Student: How can a nanobody grip a site where aromatic rings and a strand's backbone lie among charged side chains? The target is a bacterial pyridoxamine 5'-phosphate oxidase N-terminal domain-containing protein.

Target: MTAKLKKEIFAYFKQTQPVYLATNDGNEPRVRPVTLIWFEEKFWIATGSSDAKVKQLFSNDNIEFCLPIKDDKNMGYIRGAGIAEIMEDLVTRTKIADNIEFIKHFWQDPSDPDFVLLHIDLQEIEYLPIGQMLATRMKI

Starting nanobody: QVQLQESGGGLVQAGGSLRLSCVASGRLPDNAKSVWFRQAPGKERKFVAAIILGRTKYAESVKGRFTISRDNAKNTVHLQMNSLKPEDTAVYYCHSGIPPPLEEYWGKGTQVTVSS

Backbone model:
Amino acid sequence: MTAKLKKEIFAYFKQTQPVYLATNDGNEPRVRPVTLIWFEEKFWIATGSSDAKVKQLFSNDNIEFCLPIKDDKNMGYIRGAGIAEIMEDLVTRTKIADNIEFIKHFWQDPSDPDFVLLHIDLQEIEYLPIGQMLATRMKI
Amino acid sequence: QVQLQESGGGLVQAGGSLRLSCVASGRLPDNAKSVWFRQAPGKERKFVAAIILGRTKYAESVKGRFTISRDNAKNTVHLQMNSLKPEDTAVYYCHSGIPPPLEEYWGKGTQVTVSS
């Protein structure tokens, strides 16, 4: 991926924003919106331990997220495919909880076992620029 | 759109009791997490109690005196406050959402004043 293209793509990521996250439930695809966190040049997701996606990720940690992008007239997207890793270390969990405002609305203690923090090890991006018909797929 | 409305605040003598209610205007999913926070004048908002799927947590300062509960049939979360102290004086806010937050909702607050 060229430096220019990387800068263009990564300019779409905010500290927090909704994306659609796909997971696997045996042979069945599942998808739901989640909040994607972009922080310290890494992607994270915070979720509850009782959420169905957590059990699905224990069985199959392959994921893809889709970030729709648009202007007034046209649409595009960024699809990120990779591996979801559950982060158990307290240092990482505390750093994320201290810097991402919504986390303390749900989990007051970063050691809370109900607080599940995922790191997304991004392996592939597919990018359709706004108003274009041809997507580019790139390995990371 | 879901709105949360707190009620049950008021003026009470130290040692007294109040029961706060938080009613949602739309159905809250069974797995929604509900949290009571409070904010004293000039202070930061502080955690009081939380409930999700029957599991509860409390701030140390209220353990044994406050009880959070959820009535799914009435779409309501309650905070029973016993043995009230002047230090419990604050505006109490209800918060609900599903982690990770697709949507999170806040009430406008209800005043609790505990006089000695």

Tutor: It has to cover greasy surface while giving buried polar groups partners. Every structure here is computed, and every outcome is inferred from those structures rather than measured. Numbering is sequential along each chain, without an antibody scheme. Each round makes swaps in the parent, the best binder so far.

Student: Take L53A. Leu53, in CDR2, grazes target Ser50.

Tutor: The predicted effect is neutral, so the parent stays. Alanine makes no lasting contact, and although binder Arg45 gains a hydrogen bond to target His105, position 53 seems to matter little.

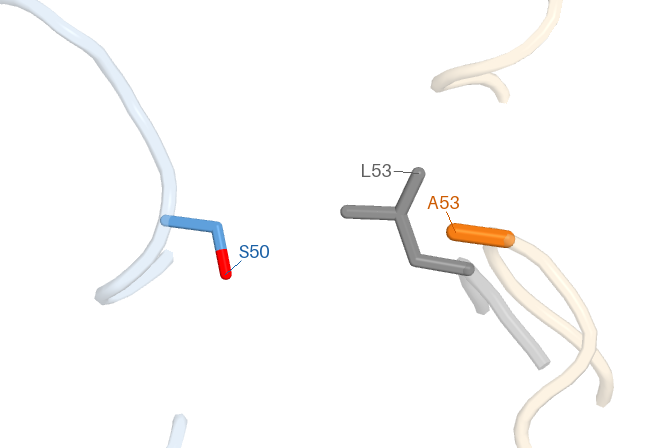
L53A beside target Ser50, with the old side chain gray, the new one orange and target residues blue. The close-ups each come from a single predicted structure, whose polar contacts are dashed; the text counts only contacts that most of the models share.

Student: And P100W? Pro100, in CDR3, rests against target Val34 and Thr47.

Tutor: It comes out level in the prediction and is dropped. Tryptophan keeps those contacts, reaches target Gly48 and Trp107, and hydrogen-bonds to Asp51. Binder Pro101 loses its hold on target Thr35, Phe102 and Phe106, perhaps cancelling the gain.

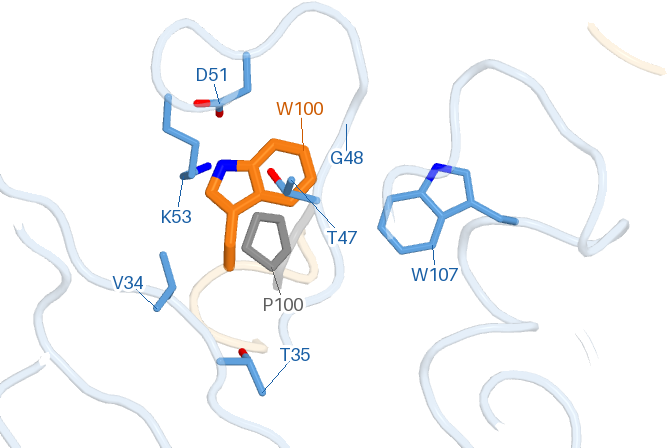
P100W among target Val34, Thr47, Gly48, Asp51 and Trp107.

Student: What about K33F? Lys33, in CDR1, lies against target Phe106 and hydrogen-bonds to its backbone.

Tutor: That design is far less likely to bind, by the model, and finds no reliable placement. Phenylalanine's ring cannot donate that hydrogen bond, a plausible cause.

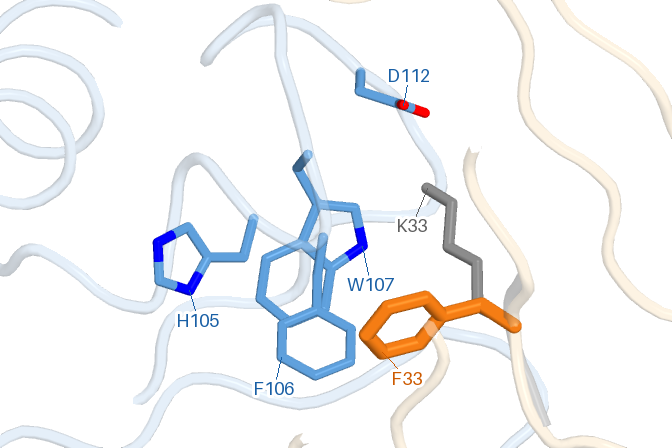
K33F laid onto the parent's pose, near target His105, Phe106 and Trp107.

Student: H95Q changes a CDR3 histidine nestled against target His105 and Phe106.

Tutor: The predicted effect is strongly negative, and the binder's position becomes uncertain. Glutamine offers polar groups but presumably cannot replace a flat ring against two other rings.

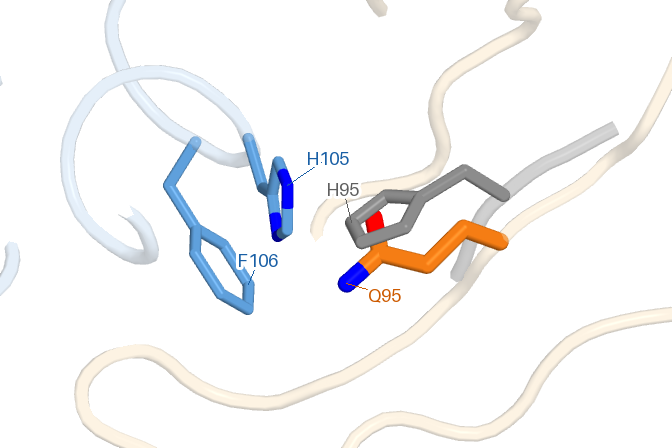
H95Q beside target His105 and Phe106.

Student: H95K/P99H alters that histidine along with CDR3's Pro99, which touches target Phe106 and Trp107.

Tutor: The pair comes out far behind in the prediction, with no trustworthy pose. Burying lysine's charge could be costly, but either swap may be responsible.

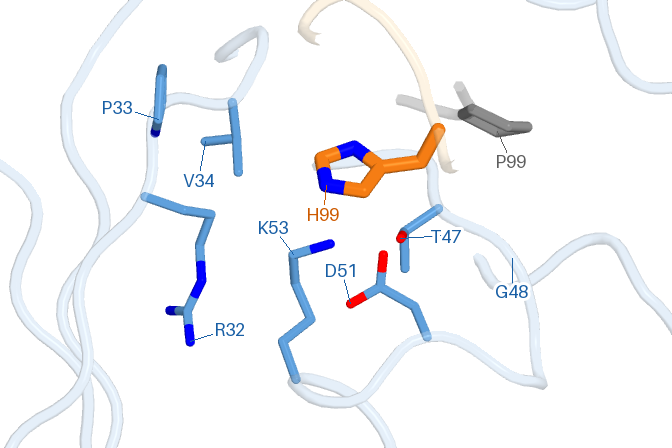
P99H with target Val34, Thr47, Asp51 and Lys53.

Student: How does K57Y/E104L fare? Lys57, in CDR2, forms a salt bridge with target Asp112, while Glu104, in CDR3, hydrogen-bonds to target His105 and touches Phe106.

Tutor: By the score it is far inferior, and no convincing complex emerges. Both polar interactions lose the groups that make them, though this round cannot separate their importance.

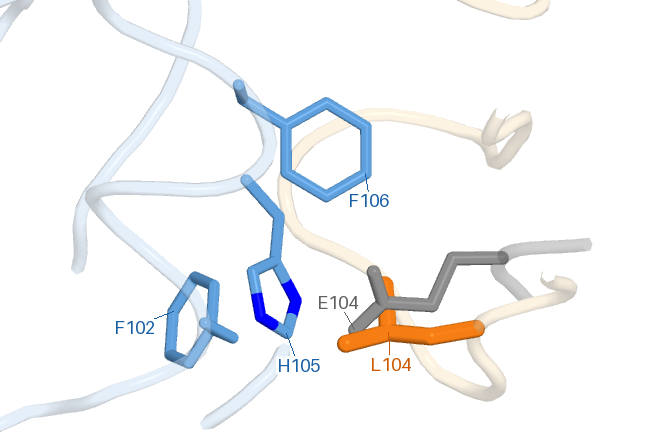
E104L with target Phe102, His105 and Phe106.

Student: H95I/P99W revisits the binder's histidine and proline that cover target His105, Phe106 and Trp107.

Tutor: Binding is much less likely, by the model, and the docking is unresolved. Hydrophobicity alone apparently isn't enough; shape may matter at either position. The starting design remains the parent.

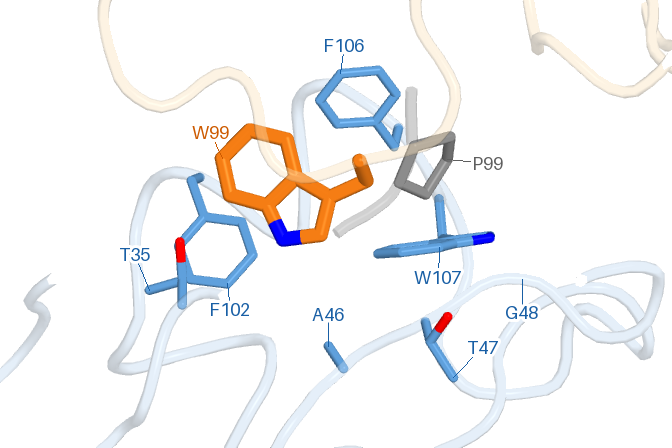
P99W with target Thr35, Phe102, Phe106 and Trp107.

Student: What does V35T do? Val35, in CDR1, lightly brushes target His105 and Gln108.

Tutor: It comes out ahead in the prediction and becomes the parent. Threonine still brushes His105, and binder Lys57 gains a salt bridge to target Asp114. A hydroxyl may suit these polar neighbours, but such faint contact explains little.

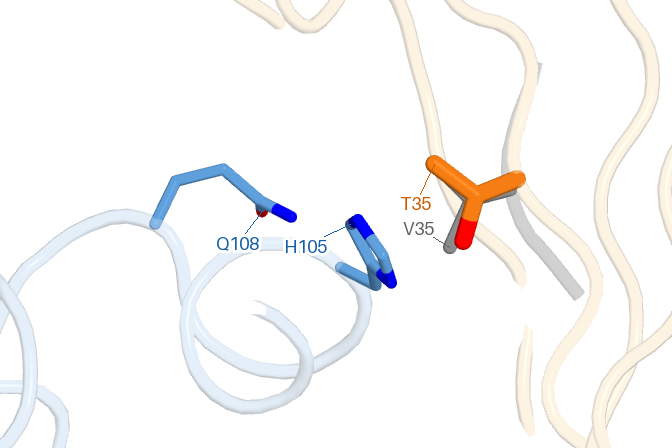
V35T near target His105 and Gln108.

Student: L102G removes a CDR3 side chain that lies on target Pro18, Pro33 and Val34.

Tutor: The predicted effect is large and positive, so the swap is kept. Glycine has no persistent contact, but binder Pro100 takes over from Pro101 in touching target Phe102 and bonding through its backbone to target Thr35. Added flexibility probably lets the loop settle differently.

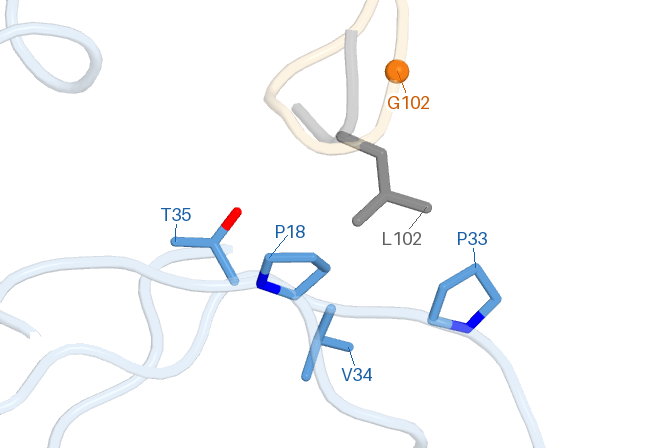
L102G beside target Pro18, Pro33, Val34 and Thr35.

Student: K33L puts leucine where the binder's lysine bonds to the backbone of target Phe106.

Tutor: It falls far behind in the prediction. Leucine touches Phe106, but the pose moves and binder His95 leaves target His105. With phenylalanine also faring poorly here, lysine's hydrogen bond looks important.

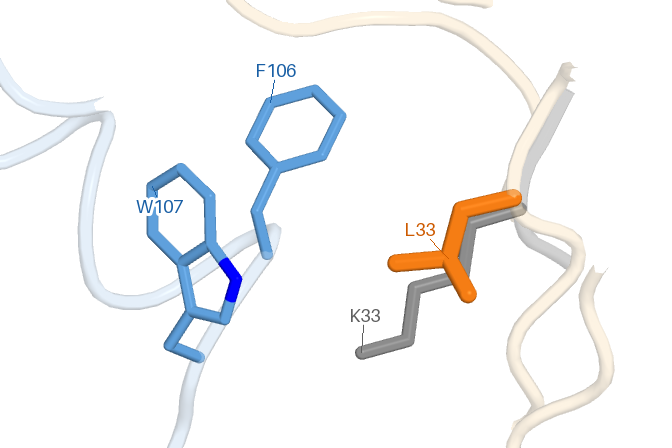
K33L near target Phe106 and Trp107.

Student: And I98T? Ile98, in CDR3, only skims target Phe106.

Tutor: The variant is inferior by the score and is set aside. Threonine skims the same ring, and binder Pro99 adds contact with target Phe102, so the contacts don't explain the decline.

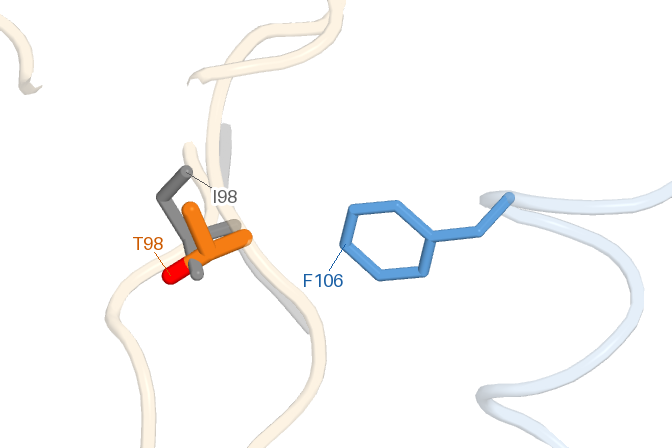
I98T beside target Phe106.

Student: Consider N31D/P100E. Asn31, in CDR1, has no regular partner; Pro100 has its backbone bond to target Thr35 and sits against Phe102 and Phe106.

Tutor: This design is more likely to bind, by the model, and both swaps carry forward. Asp31 grazes target Ser50, while Glu100 forms a salt bridge with target Lys53 despite the target's similarly charged Asp51 nearby. That bridge may help, but neither swap is tested alone.

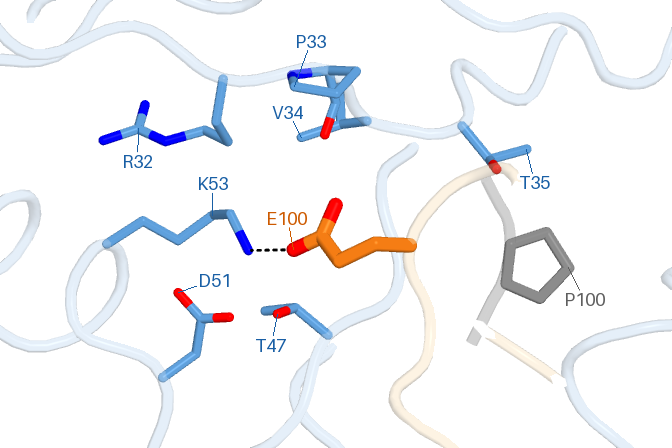
P100E among target Thr35, Thr47, Asp51 and Lys53.

Student: What of D31S/P99G? Asp31 just reaches target Ser50, and Pro99 now presses on target Thr47, Phe106 and Trp107.

Tutor: Together their predicted effect is sharply negative. Serine keeps the faint Ser50 contact, while glycine merely skims target Ala46 and the aromatic rings. Losing proline's packing and rigidity is a reasonable guess, though serine could contribute.

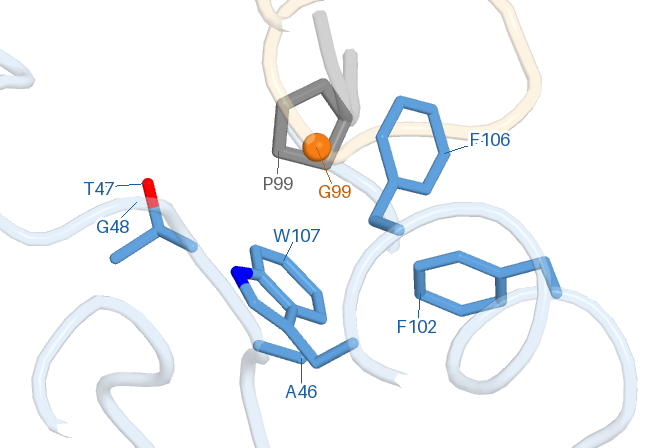
P99G near target Ala46, Thr47, Phe102, Phe106 and Trp107.

Student: P101R replaces a CDR3 proline now resting on target Pro18, Pro33 and Val34.

Tutor: It is greatly inferior by the score, so the parent stands. Arginine retains target Pro33 and makes a backbone hydrogen bond to target Thr35, but gives up Pro18 and Val34. A compact ring may suit this nonpolar patch better than a long, charged chain.

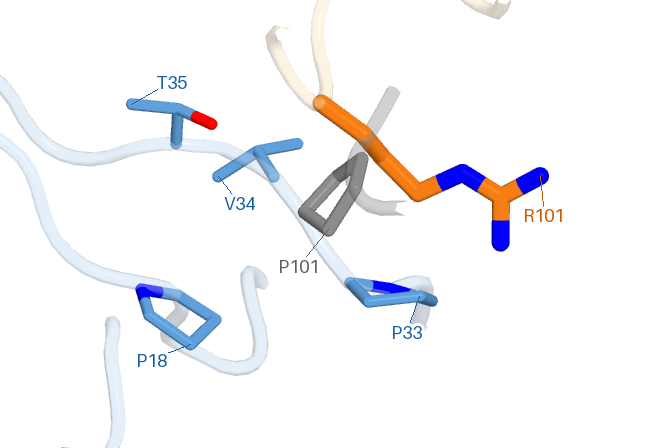
P101R beside target Pro18, Pro33, Val34 and Thr35.

Student: And R55S/G102L? Arg55, in CDR2, forms a salt bridge with target Asp114, and Gly102 touches nothing consistently.

Tutor: The pair comes out ahead in the prediction and is kept. Serine has no lasting contact. Leucine now lies against target Phe102 and Phe106, its backbone bonding to target Thr35. Removing leucine helps when it sits on the target's prolines, so its value may depend on how the loop lies, but its share cannot be separated from that of R55S.

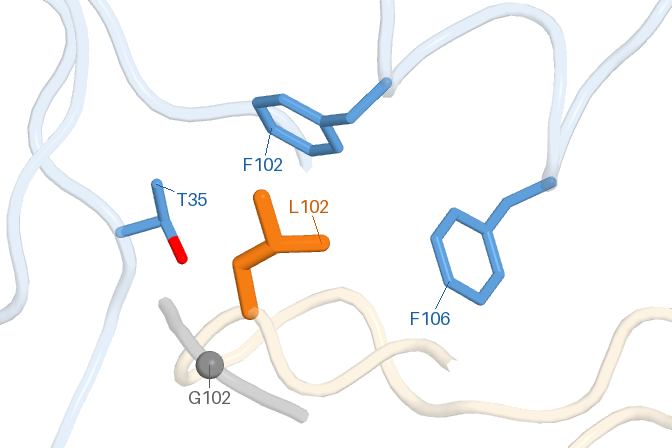
G102L, with the old binder laid onto the new pose, near target Thr35, Phe102 and Phe106.

Student: Which design is best overall?

Tutor: That one, which is far more likely to bind than the start, by the model. It carries N31D/V35T/R55S/P100E, with Leu102 restored.

Its sequence: QVQLQESGGGLVQAGGSLRLSCVASGRLPDDAKSTWFRQAPGKERKFVAAIILGSTKYAESVKGRFTISRDNAKNTVHLQMNSLKPEDTAVYYCHSGIPEPLEEYWGKGTQVTVSS

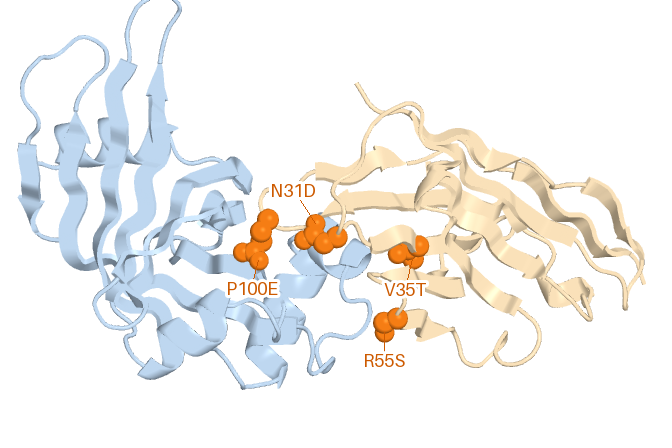
The whole final complex, with the target pale blue, the binder pale orange and side chains that differ from the start as orange spheres.

Student: So what does this target want from a binder?

Tutor: The predictions favor close packing around target Phe102, His105, Phe106 and Trp107, supplied by the rings of binder His95, Pro99 and framework Phe37 and Trp106, together with Leu102 when the loop places it there. Binder Pro101 covers target Pro33, and the CDR3 backbone hydrogen-bonds to target Thr35.

Around that core they favor matched polar groups: binder Lys33 for the backbone of target Phe106, Glu104 for target His105, Lys57 for target Asp112 and Glu100 for target Lys53, although the last three rest on paired swaps. They also prefer threonine at binder position 35 and isoleucine at 98. They argue against hydrophobic replacements for Lys33, against giving up the ring of His95 or Pro101, and probably against disturbing Pro99.